Mutating a minibinder against a bacterial exported protein

The target is an exported protein from Betaproteobacteria.

Target sequence: MRRRFRTAAAVWAAGLSAAAAEPLPQLDLPRTTLTLNGQAAEVQMAADETSQQIGLMYRRRMPANEGMLFVFDQTAVQCLWMRHTPLPLTAAFIREDGRIASLHDMVPYSTRIHCSPEPVRYALEMNRGWFAGHGIGVGHLVRGLPVFR

Starting binder: MDKKELRELLKELKELIDEKDIEGVKEMIKEIEETNKDNFFVKFNSSEMFMKVLDENEKGLEDVADAVEVILKVL

Structure prediction before any mutation:
């Protein structure tokens, strides 16, 4: 008997987490431009499990209009945290149709887990205040998103 | 893929959380992840994220419980 393990069928997206020696900030991921409410955002794309696990960890500075776009391989409930992340960030969870489902202000270094309120295909992390400062909220369309088959 | 099966597993996971069975919670998260890589509803971005908070203290159970509640609401 295993505690409540049955013929389980459920999906959890796990980023492959290699507990490596202290990783460096990711500065060289591919970049693209998104447009939100007429405002351009220059983003690195984290499109695989390794780059998504690192995210903006150890990044001490980020220009005001730059961020990171997480491109998940499936539409699902997705979760983020701020472990090892010194920058104050806001995360937008973005549905497959490109519309923002939720916005989450995240505390530097916190291991508080923030999950999307519905299945999403993307997450966009920007400096805290960026979305509000440009009048961007839930329901707004994000243009320029990469489309995965 | 079966929403009904996933809902039942998440309810069982909630029971393990209520019992504070940290090892059972960790095992169930791994099992769910392994058996349902193509599920369109839930992708714990990293089971390691939850494994780390569960290793640090029982407050990680609250984070797992919160995530489970969100998923149950959308299924």
């Amino acid at each position: 008997m295993r505690r409540r393990f049955r013929t389980a069928a459920a999906v959890w997206a796990a980023g492959l987490s290699a507990a490596a020696a202290e990783p460096l900030p990711q500065l060289d991921l591919p970049r693209t431009t998104l447009t939100l409410n007429g405002q351009a955002a220059e983003v690195q794309m984290a499109a695989d499990e390794t780059s998504q696990q690192i995210g903006l960890m150890y990044r001490r500075r980020m220009p005001a209009n730059e961020g990171m776009l997480f491109v998940f391989d499936q539409t699902a409930v997705q979760c983020l945290w701020m472990r090892h992340t010194p920058l104050p960030l806001t995360a937008a969870f973005i549905r497959e149709d490109g519309r923002i489902a939720s916005l989450h202000d995240m505390v530097p270094y916190s291991t508080r887990i923030h999950c999307s309120p519905e299945p999403v295909r993307y997450a966009l992390e920007m400096n805290r205040g960026w979305f509000a400062g440009h009048g961007i909220g839930v329901g707004h369309l994000v243009r320029g998103l990469p489309v995965f088959r | 893929m079966d929403k009904k099966e996933l809902r039942e597993l998440l309810k069982e996971l909630k029971e393990l959380i209520d019992e504070k069975d940290i090892e059972g919670v960790k095992e169930m998260i791994k099992e769910i992840e392994e058996t349902n890589k193509d599920n369109f509803f839930v992708k714990f971005n990293s089971s390691e994220m939850f494994m780390k908070v569960l290793d640090e203290n029982e407050k990680g159970l609250e984070d797992v419980a919160d995530a489970v509640e969100v998923i149950l609401k959308v299924l």

All structures and effects on binding here come from computed models of the complex, and none was measured.

What would you expect from isoleucine in place of the binder's Leu6 and tyrosine in place of its Phe44? In the starting design, our first reference, Leu6 has no stable target contact and loop residue Phe44 grazes target Cys79.

Result: Expect roughly unchanged binding, so the reference stays. The binder shifts and Tyr44 rests against target Gln78, to no evident advantage.

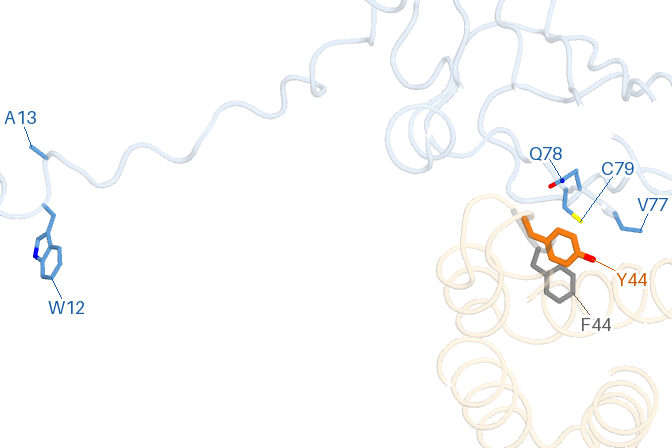
Tyrosine in place of Phe44 near target Gln78 and Cys79, with the old side chain gray, the new one orange and target residues blue. Here and below, any dashes link polar atoms that lie close in one sampled model; the description keeps to bonds found in a majority of the models.

Is a variant with tryptophan in place of Asn39 and isoleucine in place of Lys43 worse than the reference? In this binder loop, Asn39 brushes target Gln74 and Lys43 forms a salt bridge with target Asp73.

Result: No, they are predicted to be comparable, and neither mutation is kept. In a shifted pose, Trp39 finds no partner, Ile43 only skims the target, and binder Lys59 nears the like-charged target Arg112. The lost salt bridge seems dispensable.

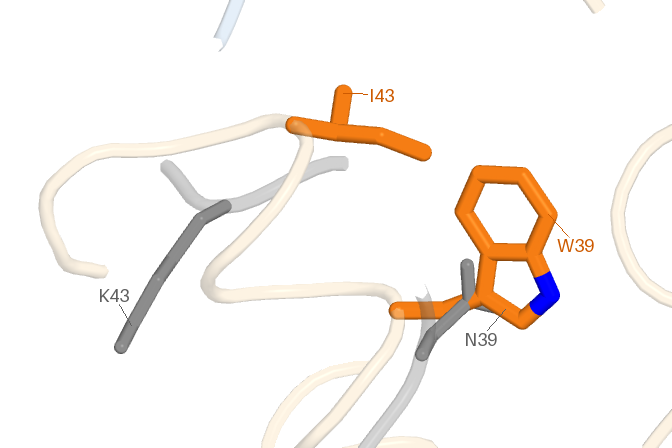
Isoleucine in place of Lys43 and tryptophan in place of Asn39, with the old binder overlaid on the new pose.

Are tyrosine in place of Glu27, phenylalanine in place of Asn36 and leucine in place of Lys37 likely to harm binding? These residues, in binder helix 2 and the following loop, have no lasting target contact.

Result: No, the prediction is neutral, and the reference stays. The variant cannot be placed reliably on the target, so contacts offer no explanation.

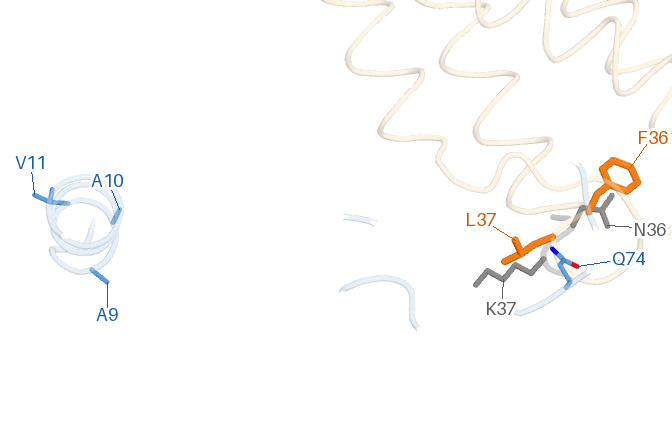
Phenylalanine in place of Asn36 and leucine in place of Lys37, with target Ala9, Ala10, Val11 and Gln74.

Do isoleucine in place of Lys52 and tyrosine in place of Asp63 reduce affinity? Lys52, in binder helix 3, lies against target Trp81. Asp63, in helix 4, forms a salt bridge with target Arg112 and touches target Ile113.

Result: No, predicted affinity rises greatly, and this variant becomes the reference. The pose shifts, with Ile52 against target Trp81 and Arg83, Tyr63 against target Arg112 and Ile113, and binder Asn57 hydrogen-bonded to target Thr111. Arginine offers a surface for packing as well as a charge, which may suit these less polar replacements, though neither can be credited alone.

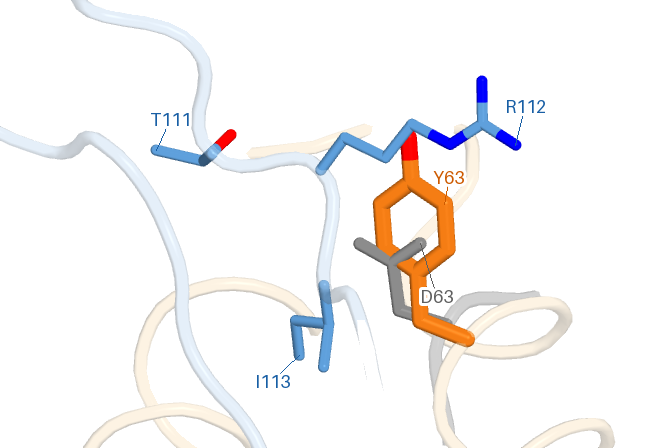
Tyrosine in place of Asp63, with target Thr111, Arg112 and Ile113.

What would you expect from leucine in place of Phe40, glutamine in place of Tyr63 and arginine in place of Ile71? Loop residue Phe40 skims target Gln74 to Ala76. In helix 4, Tyr63 meets target Arg112 and Ile113, and Ile71 meets target Val77.

Result: Expect weaker binding, so the reference holds. Leu40 contacts target Thr75, the other two keep their neighbors, and Gln63 adds a hydrogen bond to the target's Ile113 backbone. Losing aromatic rings or placing a charge beside a valine may outweigh that gain.

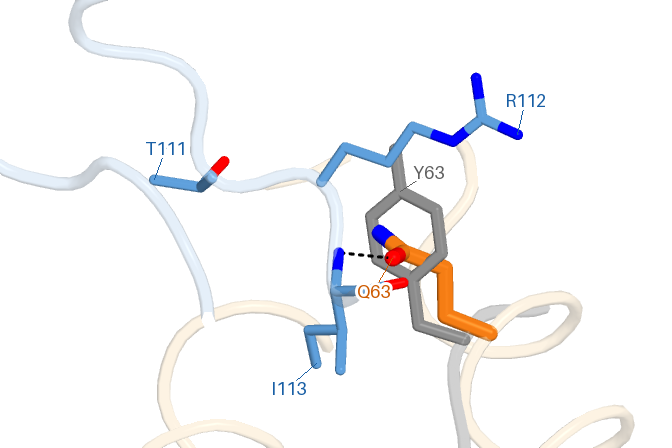
Glutamine in place of Tyr63, with target Thr111, Arg112 and Ile113.

Is a variant with glutamate in place of Asn39 and asparagine in place of Val74 worse than the reference? Asn39 grazes target Gln74, while Val74, near the end of helix 4, rests on target Pro119.

Result: No, modelled binding is comparable, and the reference stays. Glu39 remains peripheral. Asn74 keeps the proline contact and hydrogen-bonds to the target's Pro117 backbone, perhaps offsetting the cost of burying a polar group.

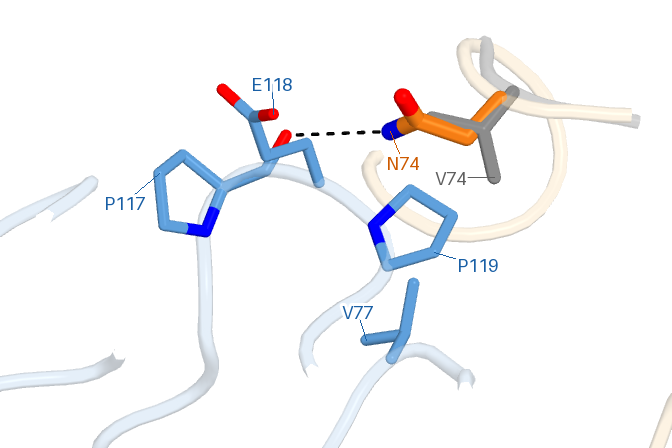
Asparagine in place of Val74, with target Val77 and Pro117 to Pro119.

Are alanine in place of Phe40 and aspartate in place of Ile52 likely to harm binding? Phe40 lightly touches target Gln74 to Ala76, and Ile52 sits against target Trp81 and Arg83.

Result: Yes, they are predicted to be harmful and are dropped. Ala40 makes only faint contact. Asp52 forms a salt bridge with target Arg83 but leaves the tryptophan, suggesting that a charge pair is a poor substitute for nonpolar packing here.

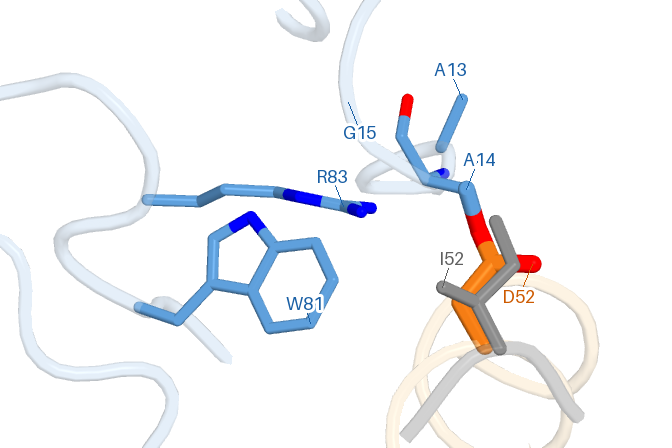
Aspartate in place of Ile52 near target Trp81 and Arg83, with the old binder overlaid on the new pose.

Do valine in place of Phe40, threonine in place of Lys43 and alanine in place of Ser46 reduce affinity? In the reference, both loop residues only skim the target between Asp73 and Gln78, and Ser46 of helix 3 grazes target Cys79.

Result: No, computed affinity increases, giving a new reference. Val40 stays peripheral, Thr43 meets target Gln78, and Ala46 meets target Cys79. The backbones of binder Phe41 and Thr43 now hydrogen-bond to that of target Val77. This pairing with a target strand may explain the combined gain, despite some lost helix 4 contacts.

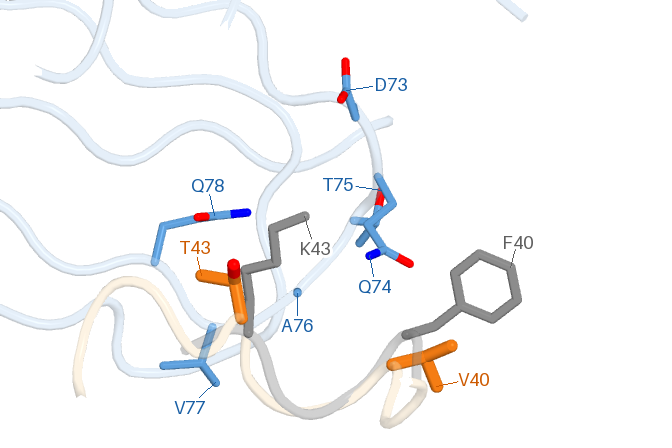
Threonine in place of Lys43 and valine in place of Phe40, with target Asp73 to Gln78.

What would you expect from lysine in place of Asn39 and valine in place of Ala46? Asn39 now has no stable partner, and Ala46 lies against target Cys79.

Result: Expect stronger binding, and this variant becomes the reference. Lys39 forms a salt bridge with target Glu49, which binder Phe44 also touches. The backbones of binder Asp38 and Lys39 hydrogen-bond to target Gln74, and binder Thr43 bonds to target Gln78. Val46 only grazes the cysteine, so a better seated loop is a plausible cause, though either mutation could produce it.

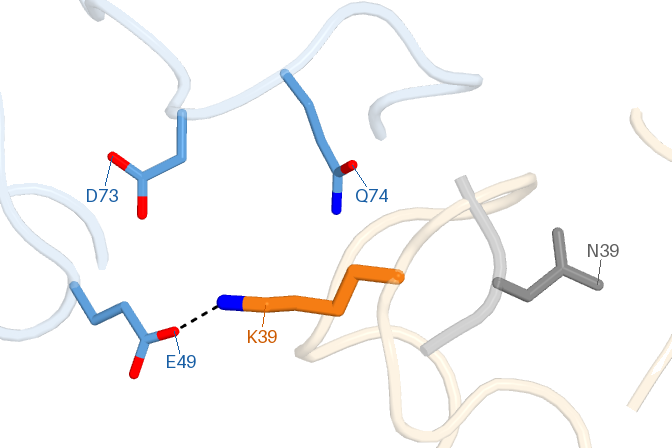
Lysine in place of Asn39 near target Glu49, Asp73 and Gln74, with the old binder overlaid on the new pose.

Is a variant with alanine in place of Val46 and isoleucine in place of Val74 worse than the reference? Val46 brushes target Cys79, and Val74 now nestles among target Val77, Pro117, Glu118 and Pro119.

Result: Yes, it is predicted to be worse and is set aside. Ala46 regains the cysteine, but Ile74 keeps only target Pro119, and the loop loses its hydrogen bonds to target Val77 and Gln78. The larger isoleucine may disturb the fit along that strand.

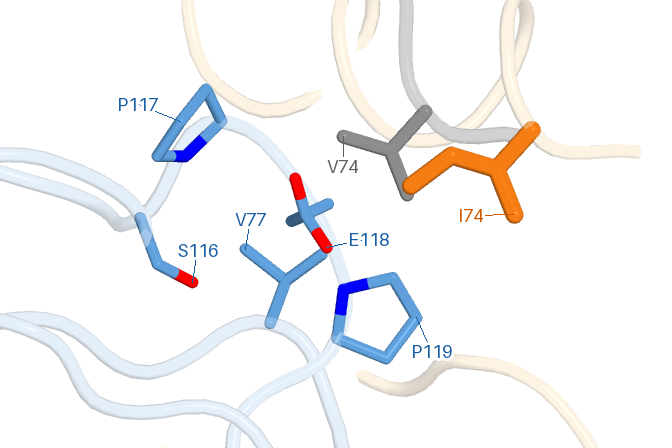
Isoleucine in place of Val74, with target Val77 and Ser116 to Pro119.

Are lysines in place of Glu19 and Glu48 likely to harm binding? Glu19, in binder helix 1, has no lasting target contact, and Glu48, in helix 3, just reaches target Gln53.

Result: No, they are predicted to be neutral, and the reference stays. Lys48 merely skims target Glu49 and Gln53, so both charge reversals are probably too peripheral to matter.

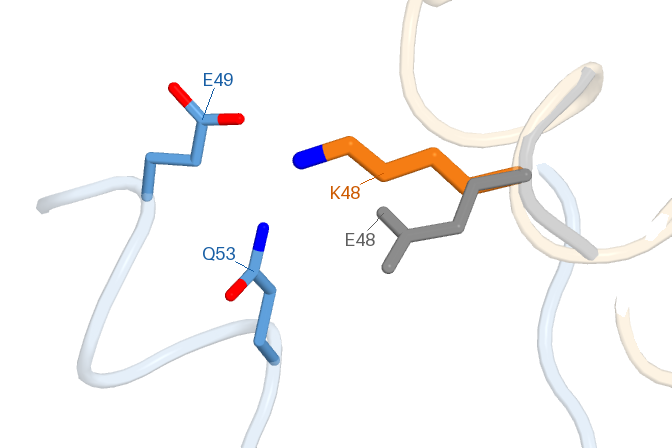
Lysine in place of Glu48, with target Glu49 and Gln53.

Do valine in place of Ile71 and isoleucine in place of Val74 reduce affinity? Ile71 now rests on target Cys115, and Val74 on target Val77 and Pro117 to Pro119.

Result: Yes, predicted affinity falls sharply, and the reference holds. Val71 only grazes target Val77, Ile74 keeps just target Glu118 and Pro119, and the binder loop loses contacts. Moving a single carbon's worth of bulk along helix 4 appears to upset the wider fit.

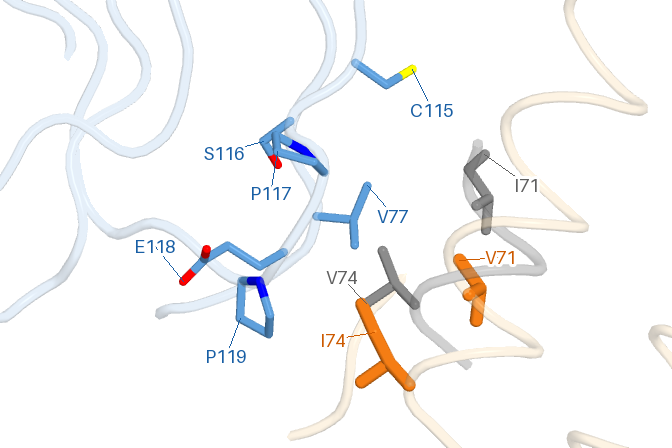
Valine in place of Ile71 and isoleucine in place of Val74, with target Val77 and Cys115 to Pro119.

What would you expect from lysine in place of Glu8 with isoleucine in place of Val74? Glu8, in helix 1, has no stable target partner, while Val74 touches target Val77 and Pro117 to Pro119.

Result: Expect weaker binding, so neither is kept. Ile74 loses target Pro119. Lys8 stays off the interface, making isoleucine the likelier cause, although it is not tested alone.

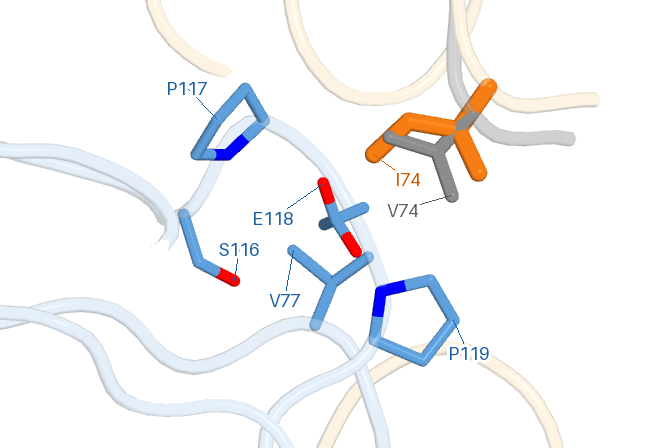
Isoleucine in place of Val74, beside target Val77 and Ser116 to Pro119.

Is a variant with leucine in place of Val42 and methionine in place of Ile52 worse than the reference? Loop residue Val42 skims target Ala76 and Val77, and Ile52 spans target Trp81 and Arg83.

Result: Yes, modelled binding is worse, and the reference stays. Leu42 settles against target Val77, but Met52 touches only the tryptophan. Branched isoleucine may cover this patch better than flexible methionine, though the leucine could also contribute.

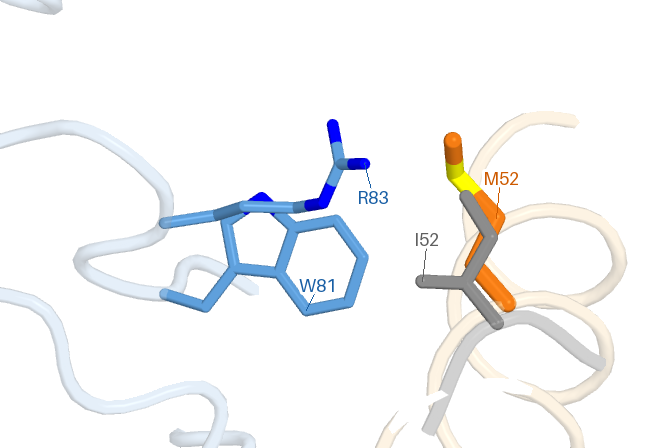
Methionine in place of Ile52, with target Trp81 and Arg83.

Are glutamate in place of Lys39 and valine in place of Glu56 likely to harm binding? Lys39 pairs with target Glu49 and bonds through its backbone to target Gln74. Glu56, in helix 3, pairs with target Arg83.

Result: Yes, the predicted harm is large, and both are dropped. Both salt bridges vanish, the pose shifts, and the loop loses hydrogen bonds. Repulsion between Glu39 and target Glu49 may contribute, as may leaving target Arg83 without its acidic partner.

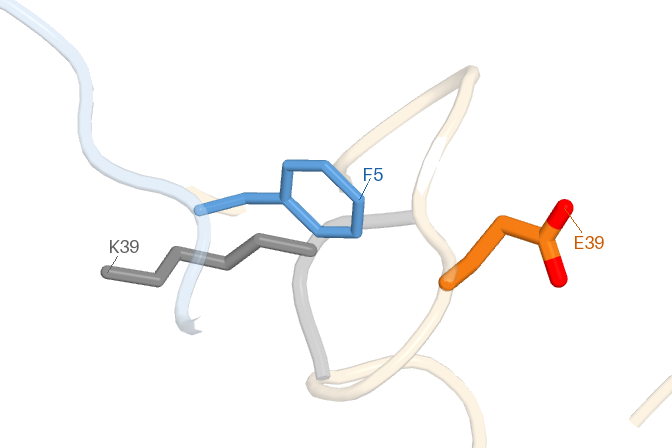
Glutamate in place of Lys39, with target Phe5 and the old binder overlaid on the new pose.

Do tryptophan in place of Val42 and phenylalanine in place of Val74 reduce affinity? Val42 brushes target Ala76 and Val77, and Val74 fits against target Val77 and Pro117 to Pro119.

Result: Yes, computed affinity decreases, and the reference holds. Trp42 finds no partner, and Phe74 loses target Val77, whose backbone now pairs with binder Val40 instead of Phe41 and Thr43. The bulky rings may push the loop out of register.

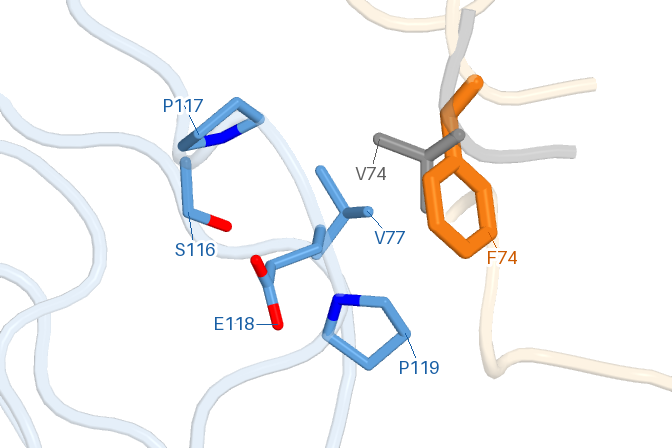
Phenylalanine in place of Val74, with target Val77 and Ser116 to Pro119.

What would you expect from histidine in place of Lys39 and aspartate in place of Glu62? Lys39 engages target Glu49 and Gln74, and Glu62, in helix 4, just reaches target Arg112.

Result: Expect roughly unchanged binding, so the reference stays. Neither new residue holds a target contact, while binder Val42 settles on target Val77. The Lys39 salt bridge therefore seems not to be essential.

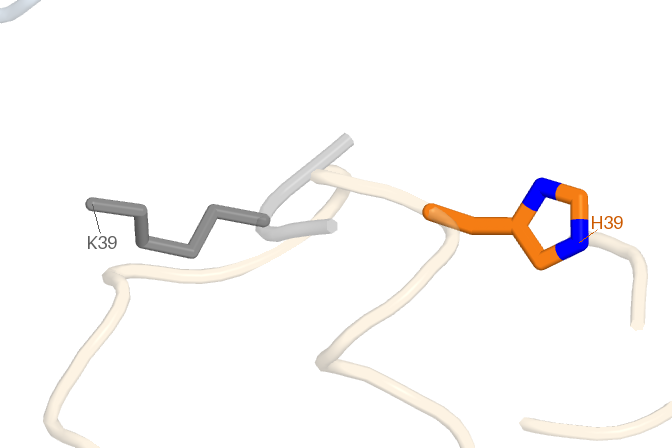
Histidine in place of Lys39, with the old binder overlaid on the new pose.

The best design overall carries the new residues Lys39, Val40, Thr43, Val46, Ile52 and Tyr63. It is predicted to bind far better than the start, with a confidently modelled interface.

Final binder: MDKKELRELLKELKELIDEKDIEGVKEMIKEIEETNKDKVFVTFNVSEMFMIVLDENEKGLEYVADAVEVILKVL

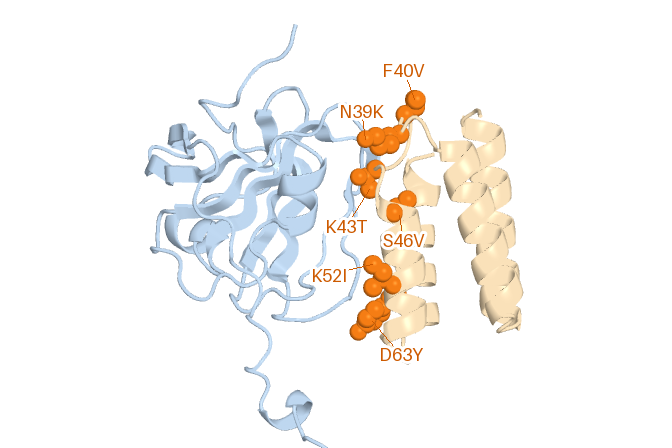
The final complex, with the target pale blue, the binder pale orange and the side chains that differ from the start as orange spheres.

Against this target, the predictions favor nonpolar packing flanked by charge pairs. They prefer branched isoleucine at binder position 52 against target Trp81 and Arg83, together with aromatic tyrosine at 63 against target Thr111 and Arg112. Acidic binder residues Glu56 and Asp66 pair with those arginines. Binder Met49 covers target Cys79 to Trp81 and joins Phe50 on target Ile113, although Met49, Phe50 and Asp66 are untested.

The predictions also favor a binder loop whose backbone pairs with target Val77, with a small polar threonine at 43 beside target Gln78 and either lysine or histidine at 39. In helix 4, they favor isoleucine at 71 on target Cys115 and compact valine at 74 against target Pro117 to Pro119. The clearest thing to avoid is extra bulk at 74. Aspartate or methionine at 52, glutamine at 63, arginine or valine at 71, larger residues at 42, and glutamate at 39 combined with valine at 56 also accompany weaker predicted binding, though always alongside other mutations.